# Designing a nanobody against addiction module toxin RelE

The target is addiction module toxin RelE from Betaproteobacteria.

Target sequence: MTGRRLRIKRRAELDIETVEHYYLGKAGKAVADGAVDAILARVRKLAALEVDYRPGIREGTREYVMDRYPYVLVYRDRAGTVELLRVLHQRAEYFNRRKR

Starting nanobody, numbered sequentially along the chain: QLQLVESGGGLVQPGGSLRLSCEASGFPIKYITMYWYRQAPGKQRELVAFIESDGSTSYADSVKGRFTISRDNAKNTVYLQMNSLRPEDTAIYYCAKLRRRSGIVSDYWGKGTPVTVSS

Predicted starting complex, target first:
Amino acid sequence: MTGRRLRIKRRAELDIETVEHYYLGKAGKAVADGAVDAILARVRKLAALEVDYRPGIREGTREYVMDRYPYVLVYRDRAGTVELLRVLHQRAEYFNRRKR
Amino acid sequence: QLQLVESGGGLVQPGGSLRLSCEASGFPIKYITMYWYRQAPGKQRELVAFIESDGSTSYADSVKGRFTISRDNAKNTVYLQMNSLRPEDTAIYYCAKLRRRSGIVSDYWGKGTPVTVSS
Repeated sequence: MTGRRLRIKRRAELDIETVEHYYLGKAGKAVADGAVDAILARVRKLAALEVDYRPGIREGTREYVMDRYPYVLVYRDRAGTVELLRVLHQRAEYFNRRKR
Repeated sequence: QLQLVESGGGLVQPGGSLRLSCEASGFPIKYITMYWYRQAPGKQRELVAFIESDGSTSYADSVKGRFTISRDNAKNTVYLQMNSLRPEDTAIYYCAKLRRRSGIVSDYWGKGTPVTVSS
């Protein structure tokens, strides 16, 4: 199976920078680089392979819960392109259920 | 300075085995995903396998069951054990890591080690 194209949307880029800065301040460059690498490797895996996914809380999105980091990848699959939309802490308000 | 050095390539007969090594310097591999790619003459580089920091592995369909990727964080080295080699495995094999700059994801490559599978 040929891998899909990968696009990181601007908001996701900013989310990744936030993750990077958090770990840089907490544990230094090597650990920060590792956290960013883990995110990017998972995004690449989503683009390269068919994987099970969780339907996202917002229509048309998918979610992947990371194992070793407290982050959820929010993405969508559009015509052979995987678009990374957000990289959010698992407890972010984004994941709160819709209220009436 | 960041460097990836591949070794262990060579000439081998079909059905044979080779073990490739990739020694990294300038950064510890223990936190990051390491990749093996290959490029046959006149073709684009293609992903062969990768291993994540937690030891999880992934393989291209063309090499599943024949190739095994592994890591030794103490030696800062990644390995590719290639068994049951076929002529179509002939390529230059490259070790790689992801690189991100301002949202652009690309690969950083070693110089490669050639593998030839032929009688």

Every structure and binding outcome described here is computed, not measured.

## 1. Mutant D107W

The CDR3 substitution D107W is expected to enhance affinity greatly, and this mutant becomes the incumbent, the best design so far. The binder's Asp107 forms a salt bridge with target Arg44, whereas tryptophan packs against that arginine. A broad ring may suit the flat guanidinium group and its aliphatic stem. The gain comes despite a lost hydrogen bond between binder Thr33 and target Asp37.

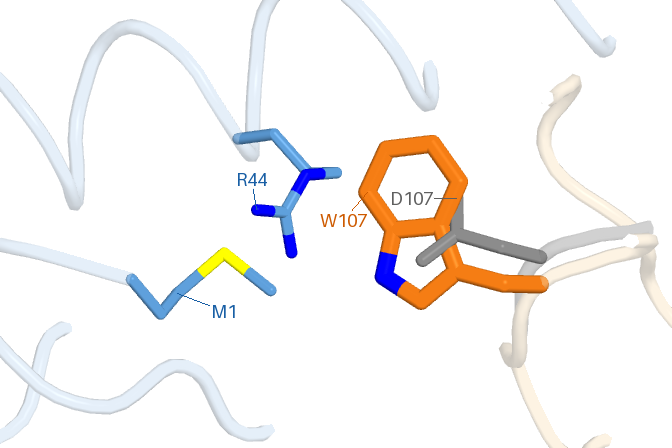
D107W beside target Met1 and Arg44, with the old side chain in gray, the new one in orange and target residues in blue. Each close-up shows one of several predicted models, with close polar atoms joined by dashes; a bond that most other predictions lack is treated as absent in the text.

## 2. Mutant I32Y

With I32Y in CDR1, predicted binding is weaker, so the incumbent keeps Ile32. Both side chains rest against target Asp37. The contacts do not explain the difference, though the larger ring may fit less comfortably.

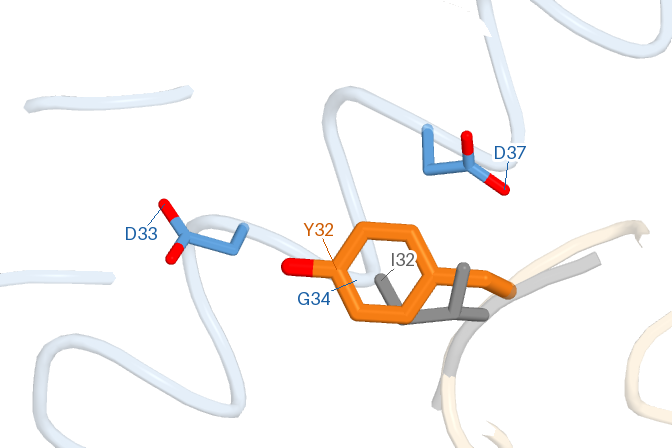
I32Y with target Asp33, Gly34 and Asp37.

## 3. Mutant S102G

S102G in CDR3 is favored by the calculation and is carried forward. Serine makes no consistent contact with the target, and glycine only grazes target Glu13. Meanwhile, binder Asp54 loses a salt bridge to target Arg68. These changes offer no clear reason for the gain.

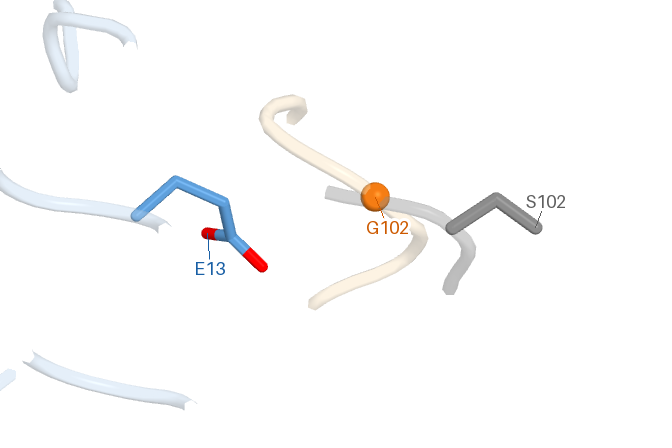
S102G with target Glu13.

## 4. Mutant R100W

The modelled interface improves with R100W in CDR3, giving a new incumbent. The binder's Arg100 forms salt bridges with target Glu13 and Glu20 while lying against Ile16, Val36 and Leu40. Tryptophan gives up the ion pairs, retains those hydrophobic contacts and also packs against target Ile8 and Glu13. This largely nonpolar patch probably suits an indole better than a charged side chain. The salt bridge from binder Asp54 to target Arg68 also returns.

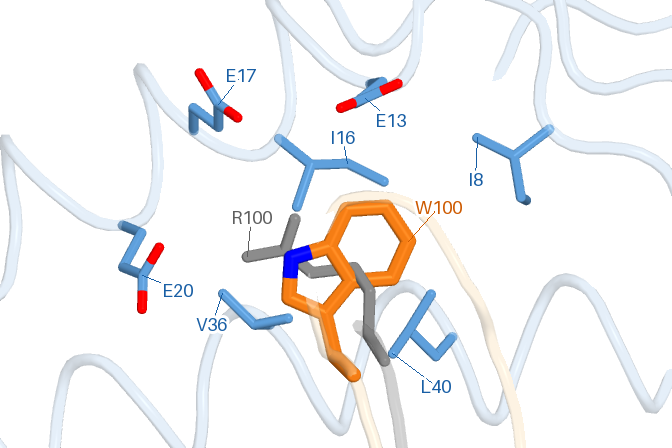
R100W with target Ile8, Glu13, Ile16, Glu17, Glu20, Val36 and Leu40.

## 5. Mutant I32Y

I32Y, now made on the incumbent carrying Gly102 and Trp100, is predicted to impair binding and is dropped. Tyrosine reaches target Asp33 as well as Asp37. Binder Phe50 gains contact with target Leu49, and binder Ser58 hydrogen-bonds to target Lys45. However, binder Pro28 leaves target Ala30, and binder Glu52 loses its salt bridge to Lys45. The ring may shift the nanobody in a way that the added contacts cannot repay.

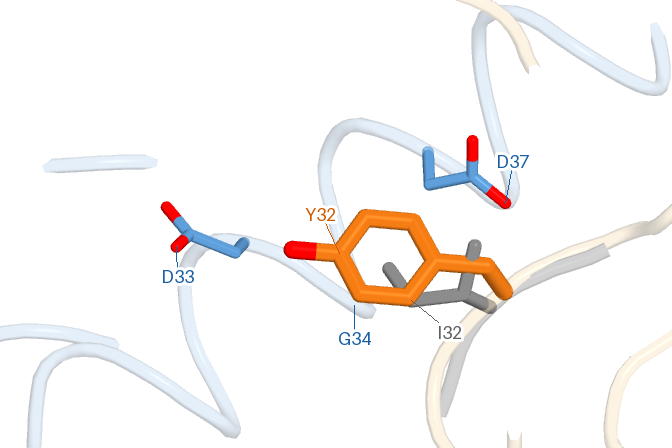
I32Y with target Asp33, Gly34 and Asp37.

## 6. Mutant G102K

G102K in CDR3 leaves predicted binding about the same, and Gly102 stays. Like glycine, lysine only brushes target Glu13. Opposite charges are near each other here, yet no salt bridge forms.

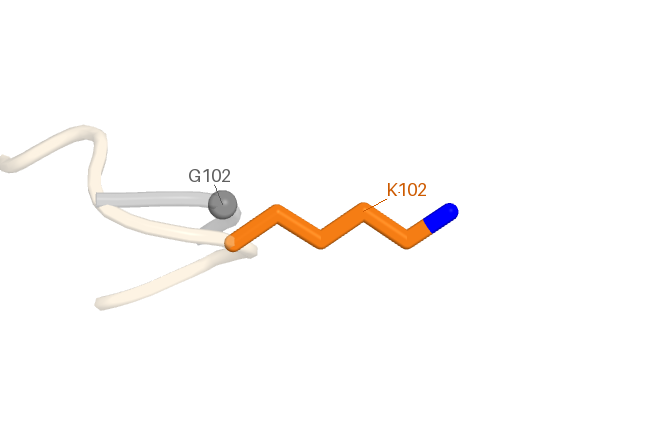
G102K, with no target residue close enough to be drawn.

## 7. Mutant I32D

The calculation strongly disfavors I32D in CDR1, and the incumbent stands. Isoleucine lies against target Asp37, but the mutant cannot be placed reliably on the target, so its contacts are unknown. Repulsion between neighboring carboxylates is a plausible cause, along with the loss of nonpolar surface.

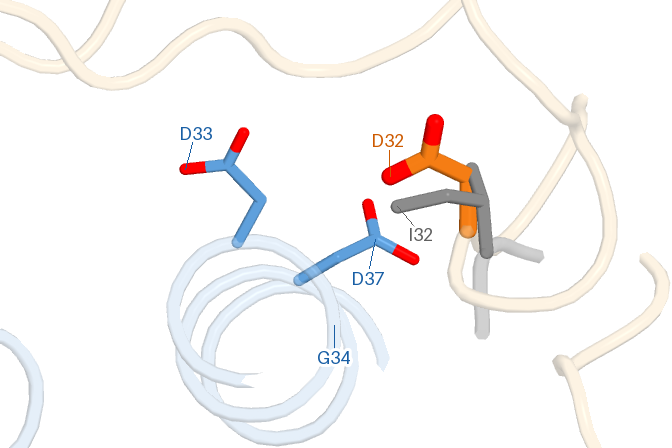
I32D with target Asp33, Gly34 and Asp37.

## 8. Mutant G102R

G102R is expected to have little effect on affinity and is not adopted. Despite its length and charge, arginine makes only the same marginal contact with target Glu13 as glycine does.

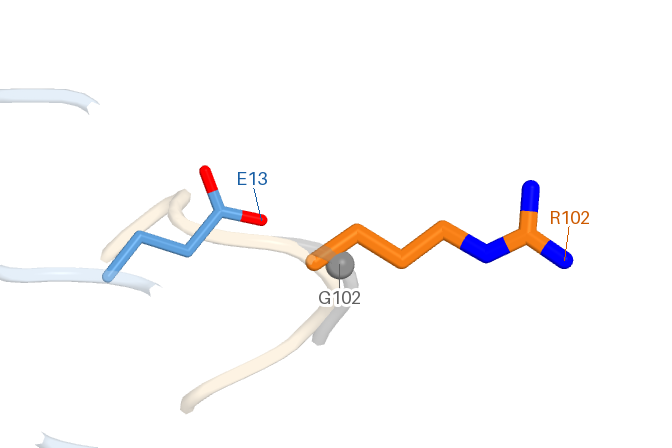
G102R with target Glu13.

## 9. Mutant D54Q

With D54Q in CDR2, the modelled interface is about as good as before, so Asp54 remains. Glutamine still lies against Arg68, in a target loop, but cannot form aspartate's salt bridge. Contacts from binder Pro28 to target Ala30 and from binder Leu98 to target Arg44 also lapse. The ion pair apparently adds little, perhaps because water competes for both charges.

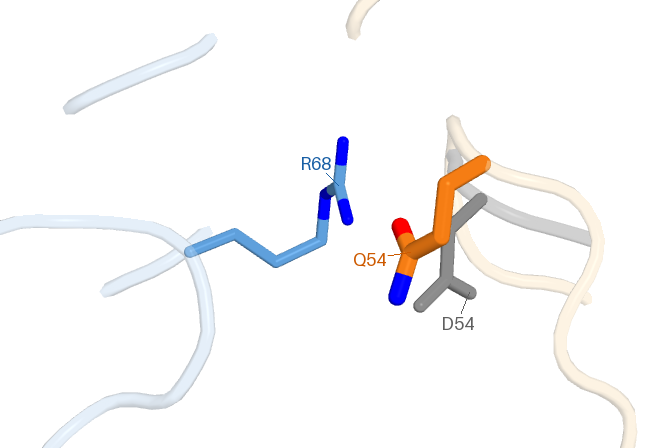
D54Q with target Arg68.

## 10. Mutant G102N

The calculation is essentially indifferent to G102N, and the incumbent is unchanged. Asparagine offers a neutral amide capable of hydrogen bonding, but like glycine it merely skims target Glu13.

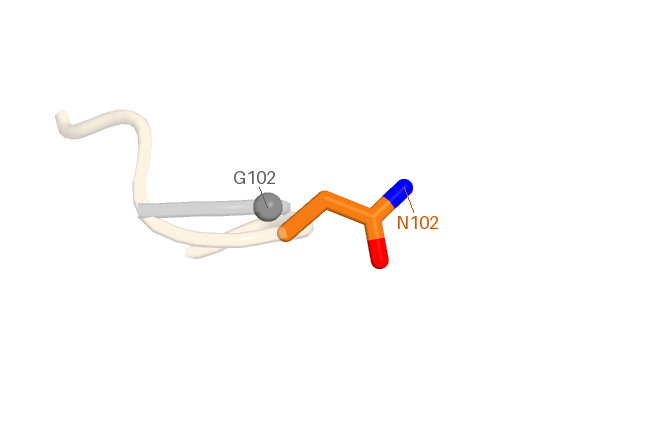
G102N, with no target residue near enough to be shown.

## 11. Mutant I32A

I32A is expected to reduce affinity sharply and is discarded. Alanine scarcely reaches target Asp37, against which isoleucine packs. Binder Pro28, Tyr31 and Leu98 lose contact with target Ala30, Val31 and Ala41, respectively. New hydrogen bonds from binder Thr33 and Trp100 to target Asp37 and Glu20 do not compensate, nor does contact between binder Glu52 and target Ala41. Since smaller, larger and acidic replacements all fare worse, isoleucine's size and shape probably help seat CDR1.

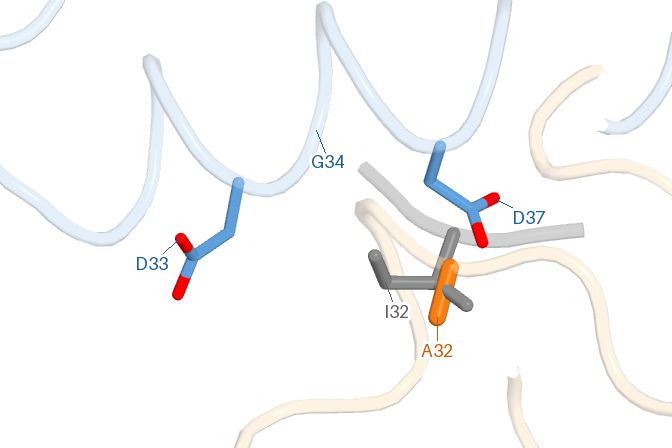
I32A with target Asp33, Gly34 and Asp37.

## 12. Mutant E52I

Predicted binding is much weaker with E52I in CDR2, so Glu52 is retained. Glutamate forms salt bridges with target Arg42 and Lys45, while isoleucine makes only glancing contact with Arg42. Binder Thr33 gains a hydrogen bond to target Asp37, but losing the acidic partner of this basic patch seems to matter far more.

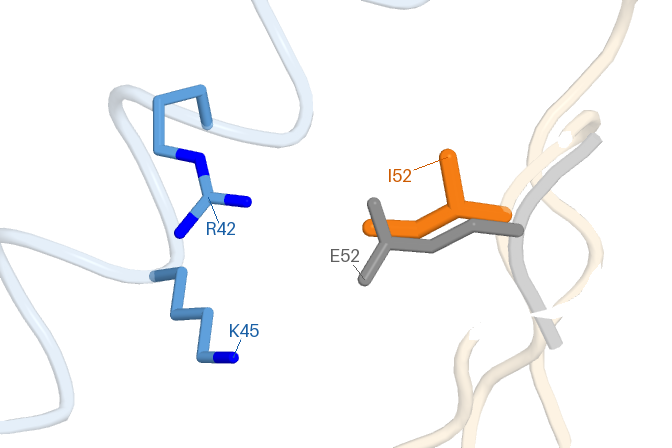
E52I with target Arg42 and Lys45.

## 13. Mutant L98W

With L98W in CDR3, the modelled interface deteriorates markedly, and Leu98 stays. Leucine nestles against target Leu40, Ala41 and Arg44. Tryptophan keeps only Leu40 of these and reaches target Leu6. Binder Leu47 and Phe50 now meet target Arg44, and binder Thr33 gains a hydrogen bond to target Asp37, but binder Pro28 and Tyr31 lose their contacts around target Ala30 and Val31. The extra bulk may tilt the nanobody, lifting part of CDR1 away.

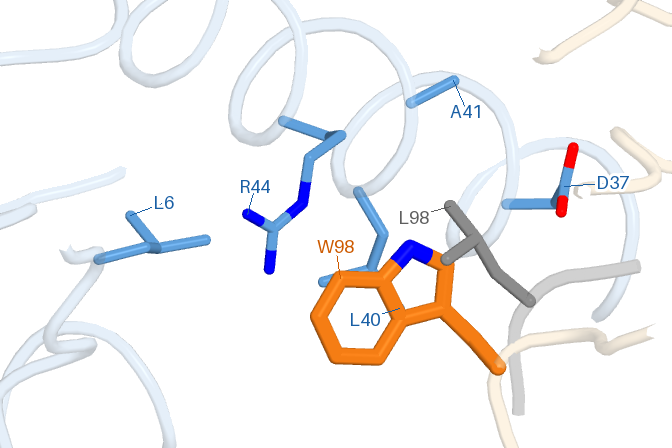
L98W with target Leu6, Asp37, Leu40, Ala41 and Arg44.

## 14. Mutant W107F

W107F in CDR3 is predicted to leave binding much as it is, and the incumbent keeps Trp107. Either ring packs against target Arg44. This suggests that an aromatic face is sufficient, without tryptophan's greater size or its indole NH.

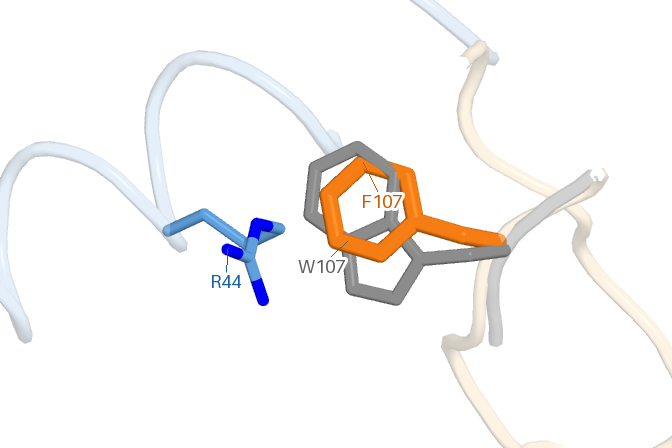
W107F with target Arg44.

## 15. Mutant T33D

T33D in CDR1 is predicted to impair binding severely and is rejected. The binder's Thr33 makes a backbone hydrogen bond to target Asp37 and rests against target Ala41. The mutant yields no dependable binding arrangement. As with I32D, a negative charge close to Asp37 is a likely cause.

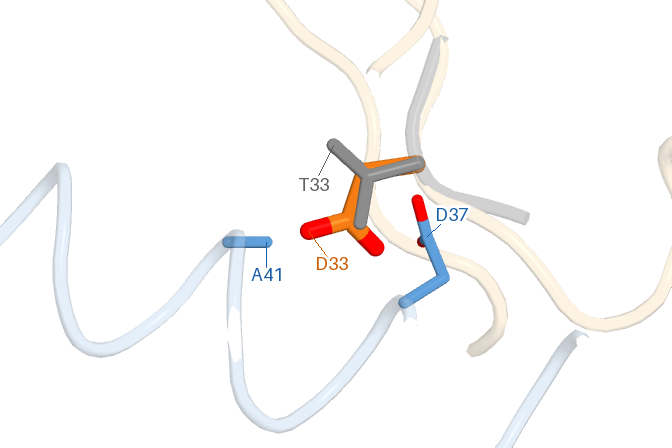
T33D laid onto the incumbent's pose, with target Asp37 and Ala41.

## 16. Mutant G102H

G102H makes no appreciable difference to expected affinity, so glycine is kept. Both residues sit at the very edge of contact with target Glu13. Together with the lysine, arginine and asparagine mutants, this points to a peripheral, tolerant position.

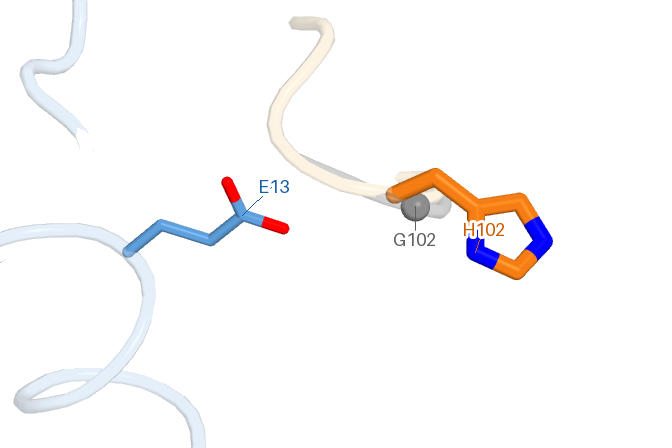
G102H with target Glu13.

## 17. Mutant Y35I

Y35I in CDR1 is heavily disfavored by the calculation, and Tyr35 remains. Tyrosine touches target Ala41 only lightly, and isoleucine has no persistent target contact. Binder Leu98 loses target Arg44, while binder Ile32 gains contact with target Asp33 and binder Thr33 gains a hydrogen bond to target Asp37. The direct contact hardly explains so large a penalty, so the ring may instead support neighboring binder residues.

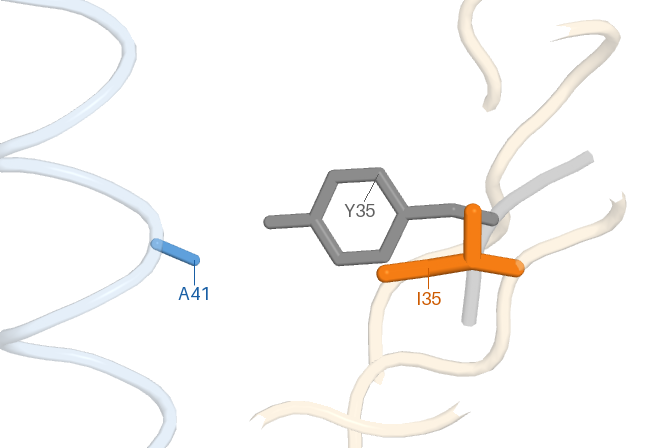
Y35I with target Ala41.

## The final design and what the target wants

The best design is mutant 4, which combines D107W, S102G and R100W. Its predicted binding is far stronger than that of the starting nanobody, and its interface is modelled with confidence.

Final sequence: QLQLVESGGGLVQPGGSLRLSCEASGFPIKYITMYWYRQAPGKQRELVAFIESDGSTSYADSVKGRFTISRDNAKNTVYLQMNSLRPEDTAIYYCAKLRWRGGIVSWYWGKGTPVTVSS

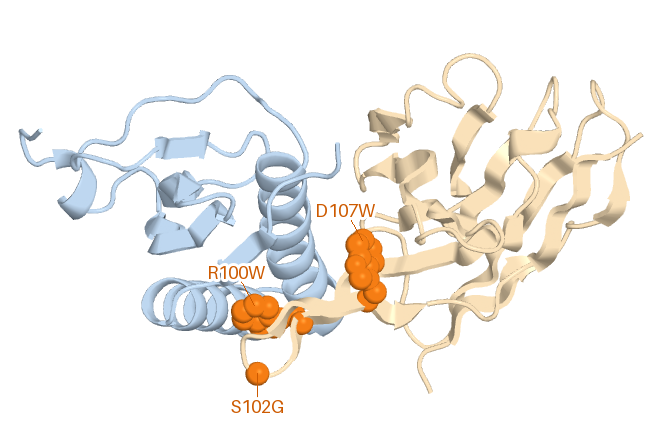
The whole final complex, with the target in pale blue, the binder in pale orange and the side chains that differ from the start as orange spheres.

In the binder's CDR3, the predictions favor tryptophan at 100, covering target Ile8, Ile16, Val36 and Leu40, and an aromatic ring at 107 against target Arg44. Both replace salt bridges with packing. Position 98 prefers leucine to the bulkier tryptophan. At 102, glycine is favored over serine, but several polar and basic residues do about as well in the final background.

In CDR1, the predictions favor isoleucine at 32 and threonine at 33 along the target helix bearing Asp37 and Ala41, with tyrosine retained at 35. In CDR2, they favor glutamate at 52 facing target Arg42 and Lys45, whereas the charge at 54 appears dispensable. Binder Pro28, Tyr31, Tyr37, Phe50 and Val105 also contact the target, but their preferences are untested.

The calculations argue against placing acidic side chains beside target Asp37, shrinking or enlarging binder residue 32, crowding position 98, or replacing Glu52 or Tyr35 with isoleucine.